A site that mixes exposed acidic groups with small nonpolar patches poses a chemical problem: a binder has to cover the hydrocarbon surface without stranding the charges beside it. The target here, a PhnB-like domain-containing protein from Pseudomonadota, presents such a site across short helices and loops, and the binder is a nanobody (VHH). All structures are computed, and every change in binding is a model's assessment of a predicted interface, with nothing measured.

Target sequence: MKLSFHVNFDGRCAEAFSFYEEKVGGIIGSLLAYKDSPLKGSVPIDWQGKIIHGVISIDNFELVGTDSVPEEYEQPKGFCLQLRLPSNEQVETLFDAFKEEGQVILPPQKTFWSPCYAIVNDRFGIPWKFNCVP

Starting nanobody: QVQLQESGGGLVQAGGSLRLSCVASGRLSEYYRMVWFRQAPGKERKFVAAIFKTKTSYAESVKGRFTISRDNAKNTVHLQMNSLKPEDTAVYYCHSFNLQIMEAYWGKGTQVTVSS

Folding the sequences together gives this model.
Amino acid sequence: MKLSFHVNFDGRCAEAFSFYEEKVGGIIGSLLAYKDSPLKGSVPIDWQGKIIHGVISIDNFELVGTDSVPEEYEQPKGFCLQLRLPSNEQVETLFDAFKEEGQVILPPQKTFWSPCYAIVNDRFGIPWKFNCVP
Amino acid sequence: QVQLQESGGGLVQAGGSLRLSCVASGRLSEYYRMVWFRQAPGKERKFVAAIFKTKTSYAESVKGRFTISRDNAKNTVHLQMNSLKPEDTAVYYCHSFNLQIMEAYWGKGTQVTVSS
């Protein structure tokens, strides 16, 4: 039995996975476009290249992604993807990368449980927590 | 299995209105996305409008003139077409799909002809 996480994107799944590959060491396992799926005829021409099913692995944790068609898409809420990081510098570096075109919820700061803790919604609509645990 | 049947097509003068209906002959849950496509002679099939639950989307060429709606009790989707133009002349296809299981169904189409 393995747990994974499935998130919806608004057309930027492939771009998001490339960003996670670059910034957090994700390994893209697959990207299946609508045009290569049974739903090829079910979406507009400008959606043909969007991702109906994508898989990325981050530190043995599997994320599944789908570009939801516009009328089905809702921005994901009520959770965060959390990275436990060994240093304040790593928290600050990832925060700076992820805040770009995103929404800062909590800038890097000391809390009672962490020497450096930050929260950001990234440019793809995904909420992240960066948590220093030395 | 779902079978889709369109109705309400016909001949109308420019500026007029038509209401298309699509009835499903199987059980469609509200979790099926309902879509209208149209195909003009010699052209590729083009997206017109879609509805999922209560959310809708429209092609730019029909925004403000066409309205998609859904009657789940009757397993029916409607396309209200107002301010019709000759460019709207096409066969209109009802389409249903469920993204979660990648199942899709097509109707046989209904002709809409807009004369000037």

Numbering runs sequentially along each chain and follows no antibody scheme. In the starting model, the nanobody's R33, F52, K55 and S57 gather around target E71, while its CDR3 lies over target Y34, L39 and S42. Each design makes one mutation in the parent sequence, meaning the best sequence found up to that point.

The first design carries E103M, replacing a CDR3 glutamate that only grazes target L39. It ranks lower, and the parent sequence is kept. The model cannot place the mutant with confidence, and the scant original contact does not explain the loss.

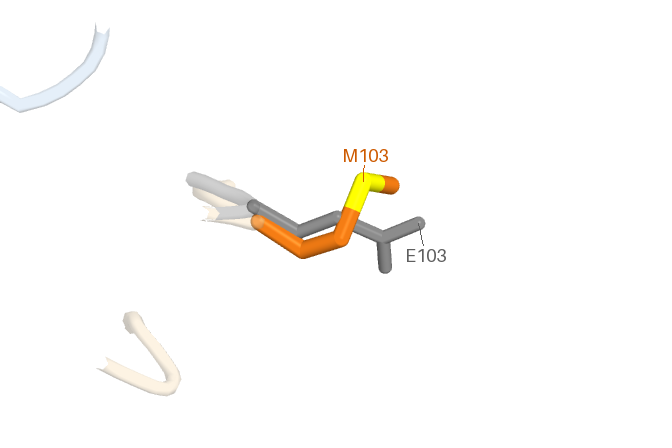
Close-up of E103M, with the old side chain in gray and the new one in orange; target residues, blue in these views, are too distant to be drawn here. In every panel, a dashed line is a polar contact in that particular model; the text goes by what most predictions agree on, which may be fewer bonds.

K55F alters a CDR2 lysine that rests against target E71 and hydrogen-bonds to the backbone of target Y73. Predicted affinity falls, so the lysine stays. No reliable pose emerges, but phenylalanine has neither a hydrogen-bond donor nor a positive charge, and plausibly suits this acidic stretch less well.

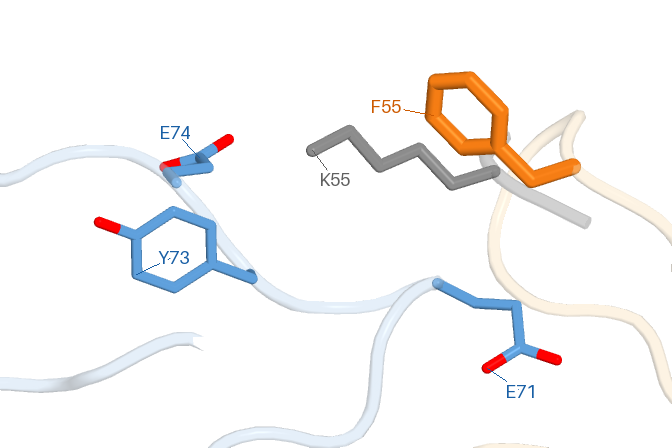
Close-up of K55F with target E71, Y73 and E74.

In CDR3, F97V exchanges a ring that lies against target L39 and S42 for a short, branched side chain. This design comes out ahead in the prediction and becomes the parent sequence. Valine keeps both contacts, while the nanobody's L99 leaves target I52 and picks up target L39 and V69. The smaller residue may let the loop settle more closely against the site.

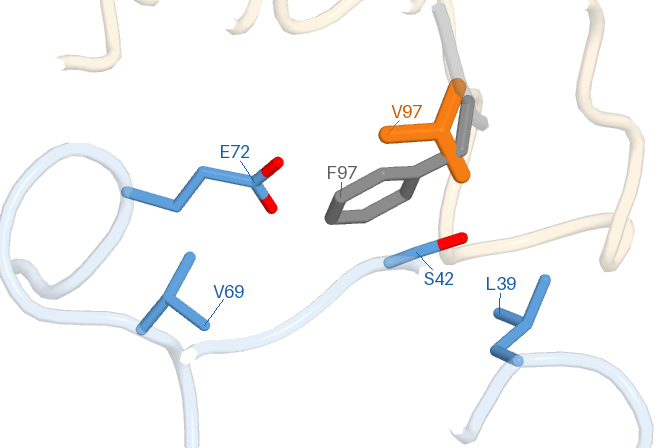
Close-up of F97V with target L39, S42, V69 and E72.

S57G removes the side chain of a CDR2 serine that hydrogen-bonds to target E71. The result is a large predicted loss, and the mutation is dropped. Glycine makes no lasting contact with the target. The missing hydroxyl is the likely cause, although added backbone flexibility could contribute.

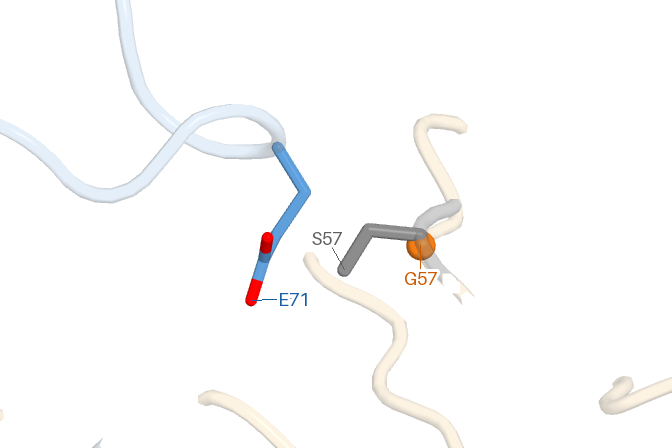
Close-up of S57G with target E71.

V97Y puts a phenol in place of the valine that touches target L39 and S42. The design is predicted to bind far more weakly, and valine is retained. Its placement on the target is uncertain. Crowding is a reasonable guess, given that the similar phenylalanine also ranks below valine.

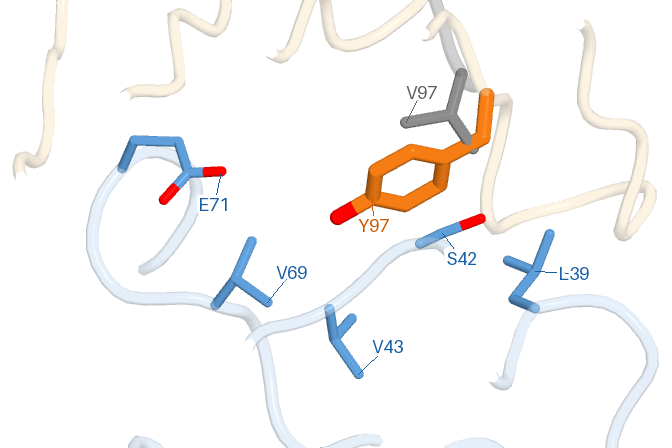
Close-up of V97Y with target L39, S42, V43, V69 and E71.

K55H substitutes an imidazole for the lysine that reaches target E71 and the Y73 backbone. It comes out behind in the prediction and is not carried forward. Histidine still leans on E71, but the backbone hydrogen bond is gone. Being shorter and mostly uncharged at neutral pH, it probably reproduces neither the reach nor the charge of lysine.

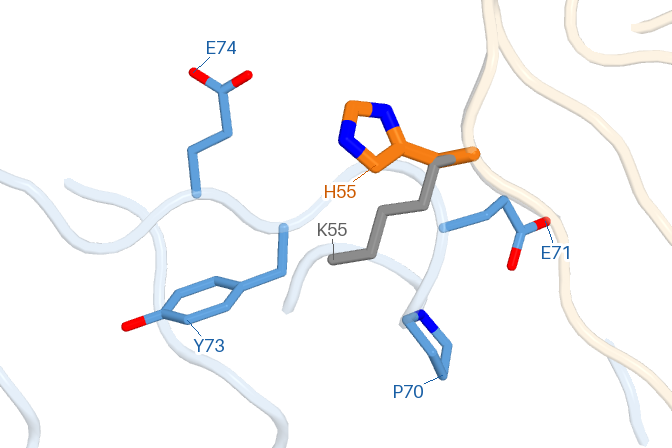
Close-up of K55H with target P70, E71, Y73 and E74.

L99W enlarges the CDR3 leucine that now sits against target L39 and V69. This design ranks lower, leaving the parent sequence unchanged. Tryptophan spreads across target Y34, L39, S42, V43 and I52 and hydrogen-bonds to E72. Elsewhere, however, the nanobody's A50 loses its contact with target E71, and its M102 loses target P38. The indole may obtain its broad footprint by shifting the rest of the binder.

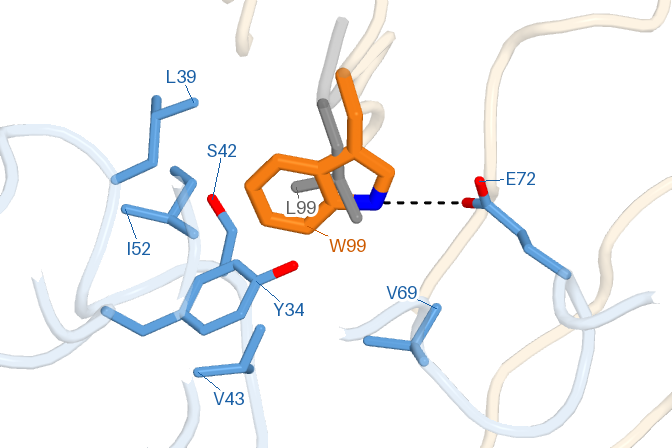
Close-up of L99W with target Y34, L39, S42, V43, I52, V69 and E72.

With S57P, proline replaces the serine hydrogen-bonded to target E71. Predicted affinity falls sharply, and serine remains. The model finds no dependable binding pose. Proline restricts the backbone whereas glycine loosens it, yet both lack the hydroxyl, which points to the hydrogen bond as the common factor.

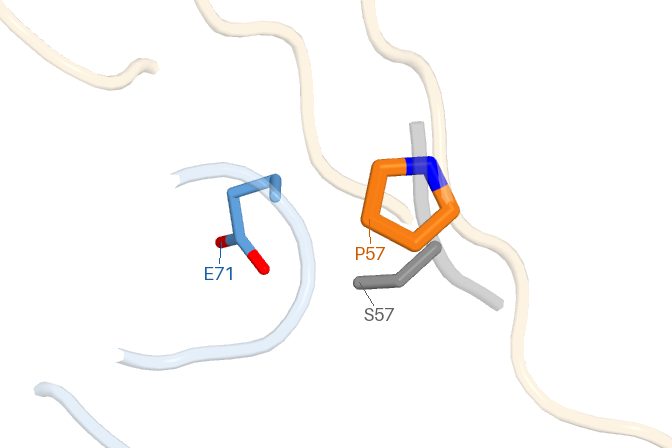
Close-up of S57P with target E71.

L99F introduces a phenyl ring at the leucine that contacts target L39 and V69. It yields a predicted gain and is adopted as the parent sequence. Phenylalanine keeps those partners and also covers target Y34, S42, V43 and E72. The nanobody's M102 again parts from target P38, so that loss alone is unlikely to explain the tryptophan result. The smaller ring appears to fill the space without pulling the nanobody's A50 off target E71.

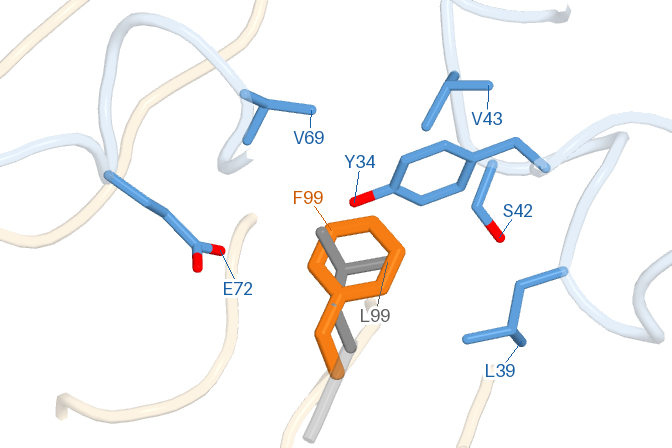
Close-up of L99F with target Y34, L39, S42, V43, V69 and E72.

F52I changes the CDR2 phenylalanine that lies against target E71 and E72. The mutant comes out far behind in the prediction and is discarded. Isoleucine touches the same glutamates, and the nanobody's S57 now packs against E71, but its K55 loses the hydrogen bond to the target Y73 backbone. The flat ring may therefore help position its neighbors in a way that a branched side chain cannot.

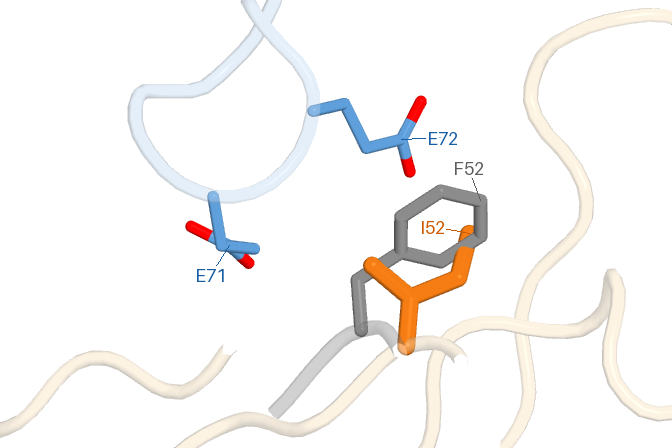
Close-up of the nanobody mutation F52I with target E71 and E72.

A50V adds bulk to a CDR2 alanine in contact with target E71. It ranks much lower, so alanine is kept. Valine still touches E71, and the nanobody's R33 gains packing and a salt bridge with target E72. However, the hydrogen bonds from its S57 to target E71 and from its K55 to the target Y73 backbone both disappear. The extra methyl groups probably push the glutamate and CDR2 out of register.

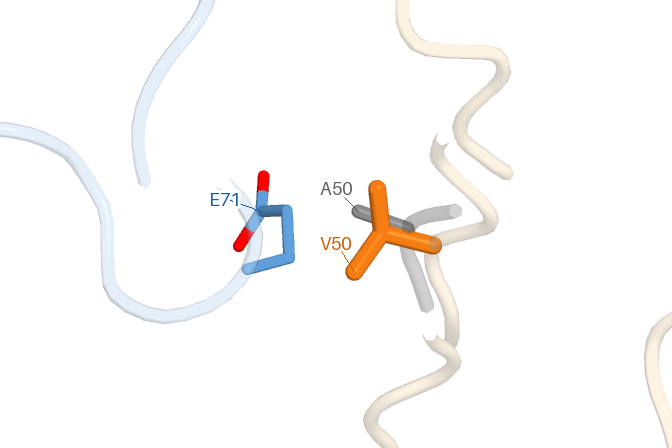
Close-up of A50V with target E71.

R33Y replaces the CDR1 arginine that forms a salt bridge with target E71, hydrogen-bonds to the S42 backbone and packs against V69 and E71. The design is predicted to bind more weakly, and arginine stays. Tyrosine preserves the packing but neither polar interaction. The nanobody's A50 also loses target E71, and its V97 and F99 lose target S42, suggesting that the arginine holds these two parts of the interface in place.

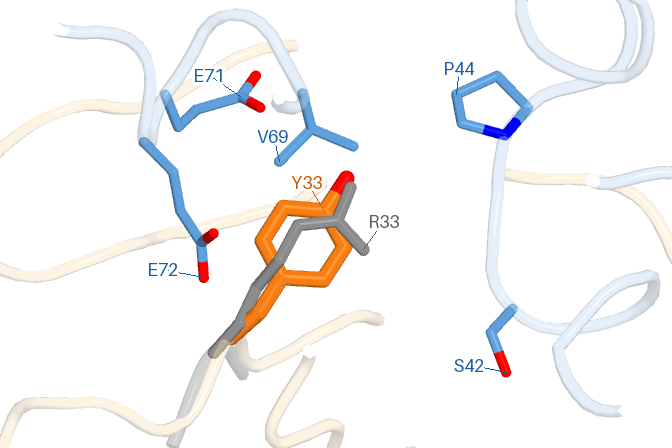
Close-up of R33Y with target S42, P44, V69, E71 and E72.

K55R exchanges one basic residue for another. In the current parent sequence, the lysine contacts target E71 and the Y73 backbone and also forms a salt bridge with E74. Predicted affinity is essentially unchanged, and the lysine is retained. Arginine preserves all these interactions and additionally touches target E72. Set beside phenylalanine and histidine, it suggests that a long, positively charged hydrogen-bond donor is what suits this position.

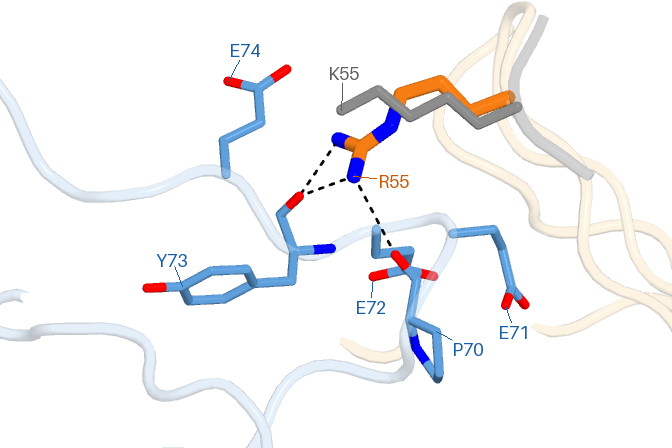
Close-up of K55R with target P70, E71, E72, Y73 and E74.

A104L lengthens a CDR3 alanine that just brushes target L39 and S42. It ranks about level with the parent sequence, which is kept. Leucine makes only glancing contact with target P38, L39 and S42, while the nanobody's V97 loses target L39 and its M102 loses target I52. Added bulk at this edge seems to rearrange the packing without improving it.

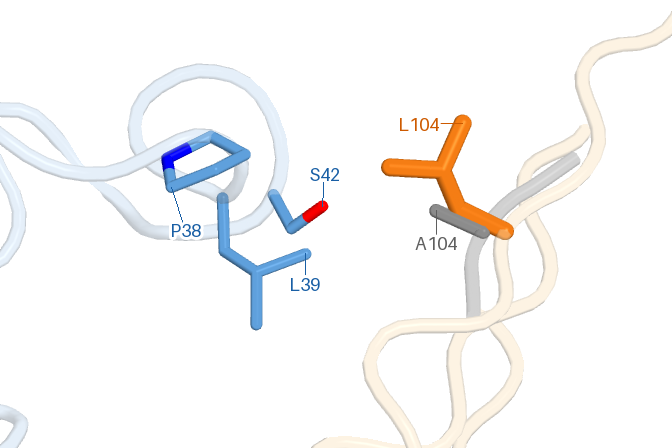
Close-up of A104L with target P38, L39 and S42.

F99E places a carboxylate where the phenyl ring covers target Y34, L39, S42, V43, V69 and E72. Predicted affinity rises, and this design becomes the parent sequence. Glutamate packs against target Y34 and L39 and hydrogen-bonds to Y34, while the nanobody's R33 gains packing and a salt bridge with target E72. These polar interactions may outweigh both the smaller footprint and the like charge now close to E72. The R33 bridge also appears with A50V, so it is probably helpful only when the CDR2 hydrogen bonds survive.

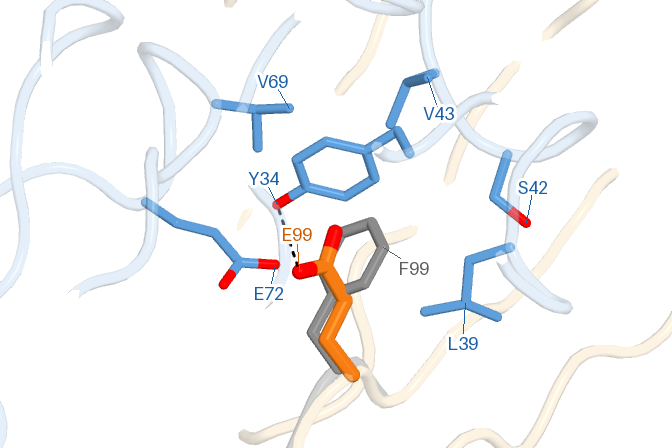
Close-up of F99E with target Y34, L39, S42, V43, V69 and E72.

V97L extends the valine against target L39 and S42 by one carbon and moves its branch point outward. The prediction shows a steep loss, and valine stays. The complex cannot be modelled with confidence. Valine outranks every larger residue tried here, but size is an incomplete explanation, since the starting design accommodates phenylalanine; shape and the surrounding sequence may also matter.

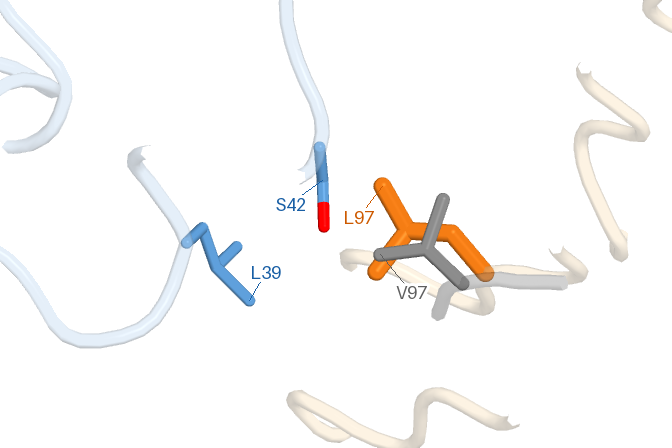
Close-up of V97L with target L39 and S42.

The best design overall carries F97V and L99E, the latter reached by way of phenylalanine. It ranks far higher than the starting nanobody, and its interface is predicted with confidence.

Final nanobody: QVQLQESGGGLVQAGGSLRLSCVASGRLSEYYRMVWFRQAPGKERKFVAAIFKTKTSYAESVKGRFTISRDNAKNTVHLQMNSLKPEDTAVYYCHSVNEQIMEAYWGKGTQVTVSS

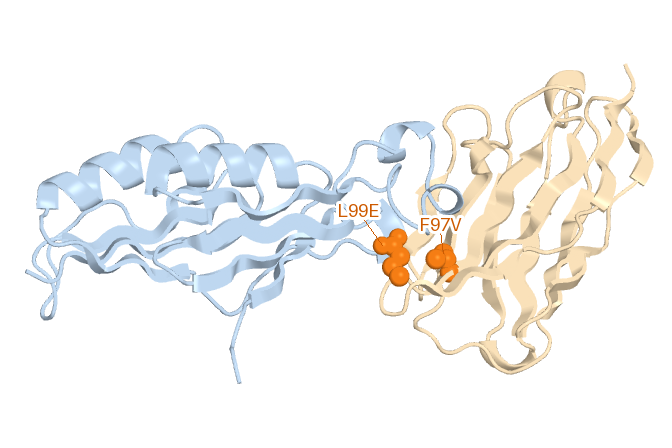
The whole final complex, with the target in pale blue, the nanobody in pale orange and the side chains that differ from the start as orange spheres.

Against this target, the predictions favor a binder that closely surrounds target E71. On the nanobody, this means arginine at 33 for the salt bridge, a small alanine at 50, an aromatic ring at 52 and a serine hydroxyl at 57, with lysine or arginine at 55 reaching the target Y73 backbone. In CDR3, they favor compact valine at 97 against target L39 and S42, and glutamate at 99 to hydrogen-bond with target Y34, with phenylalanine the next choice. The nanobody's F37, F47, H95 and M102 complete the modelled interface around target L39, S42, P44 and I52, although none is varied here. The predictions disfavor larger residues at nanobody positions 50 and 97, tryptophan at 99, methionine in place of E103, and mutations that sacrifice the salt bridge or hydrogen bonds around target E71 and Y73, even when they add contacts elsewhere.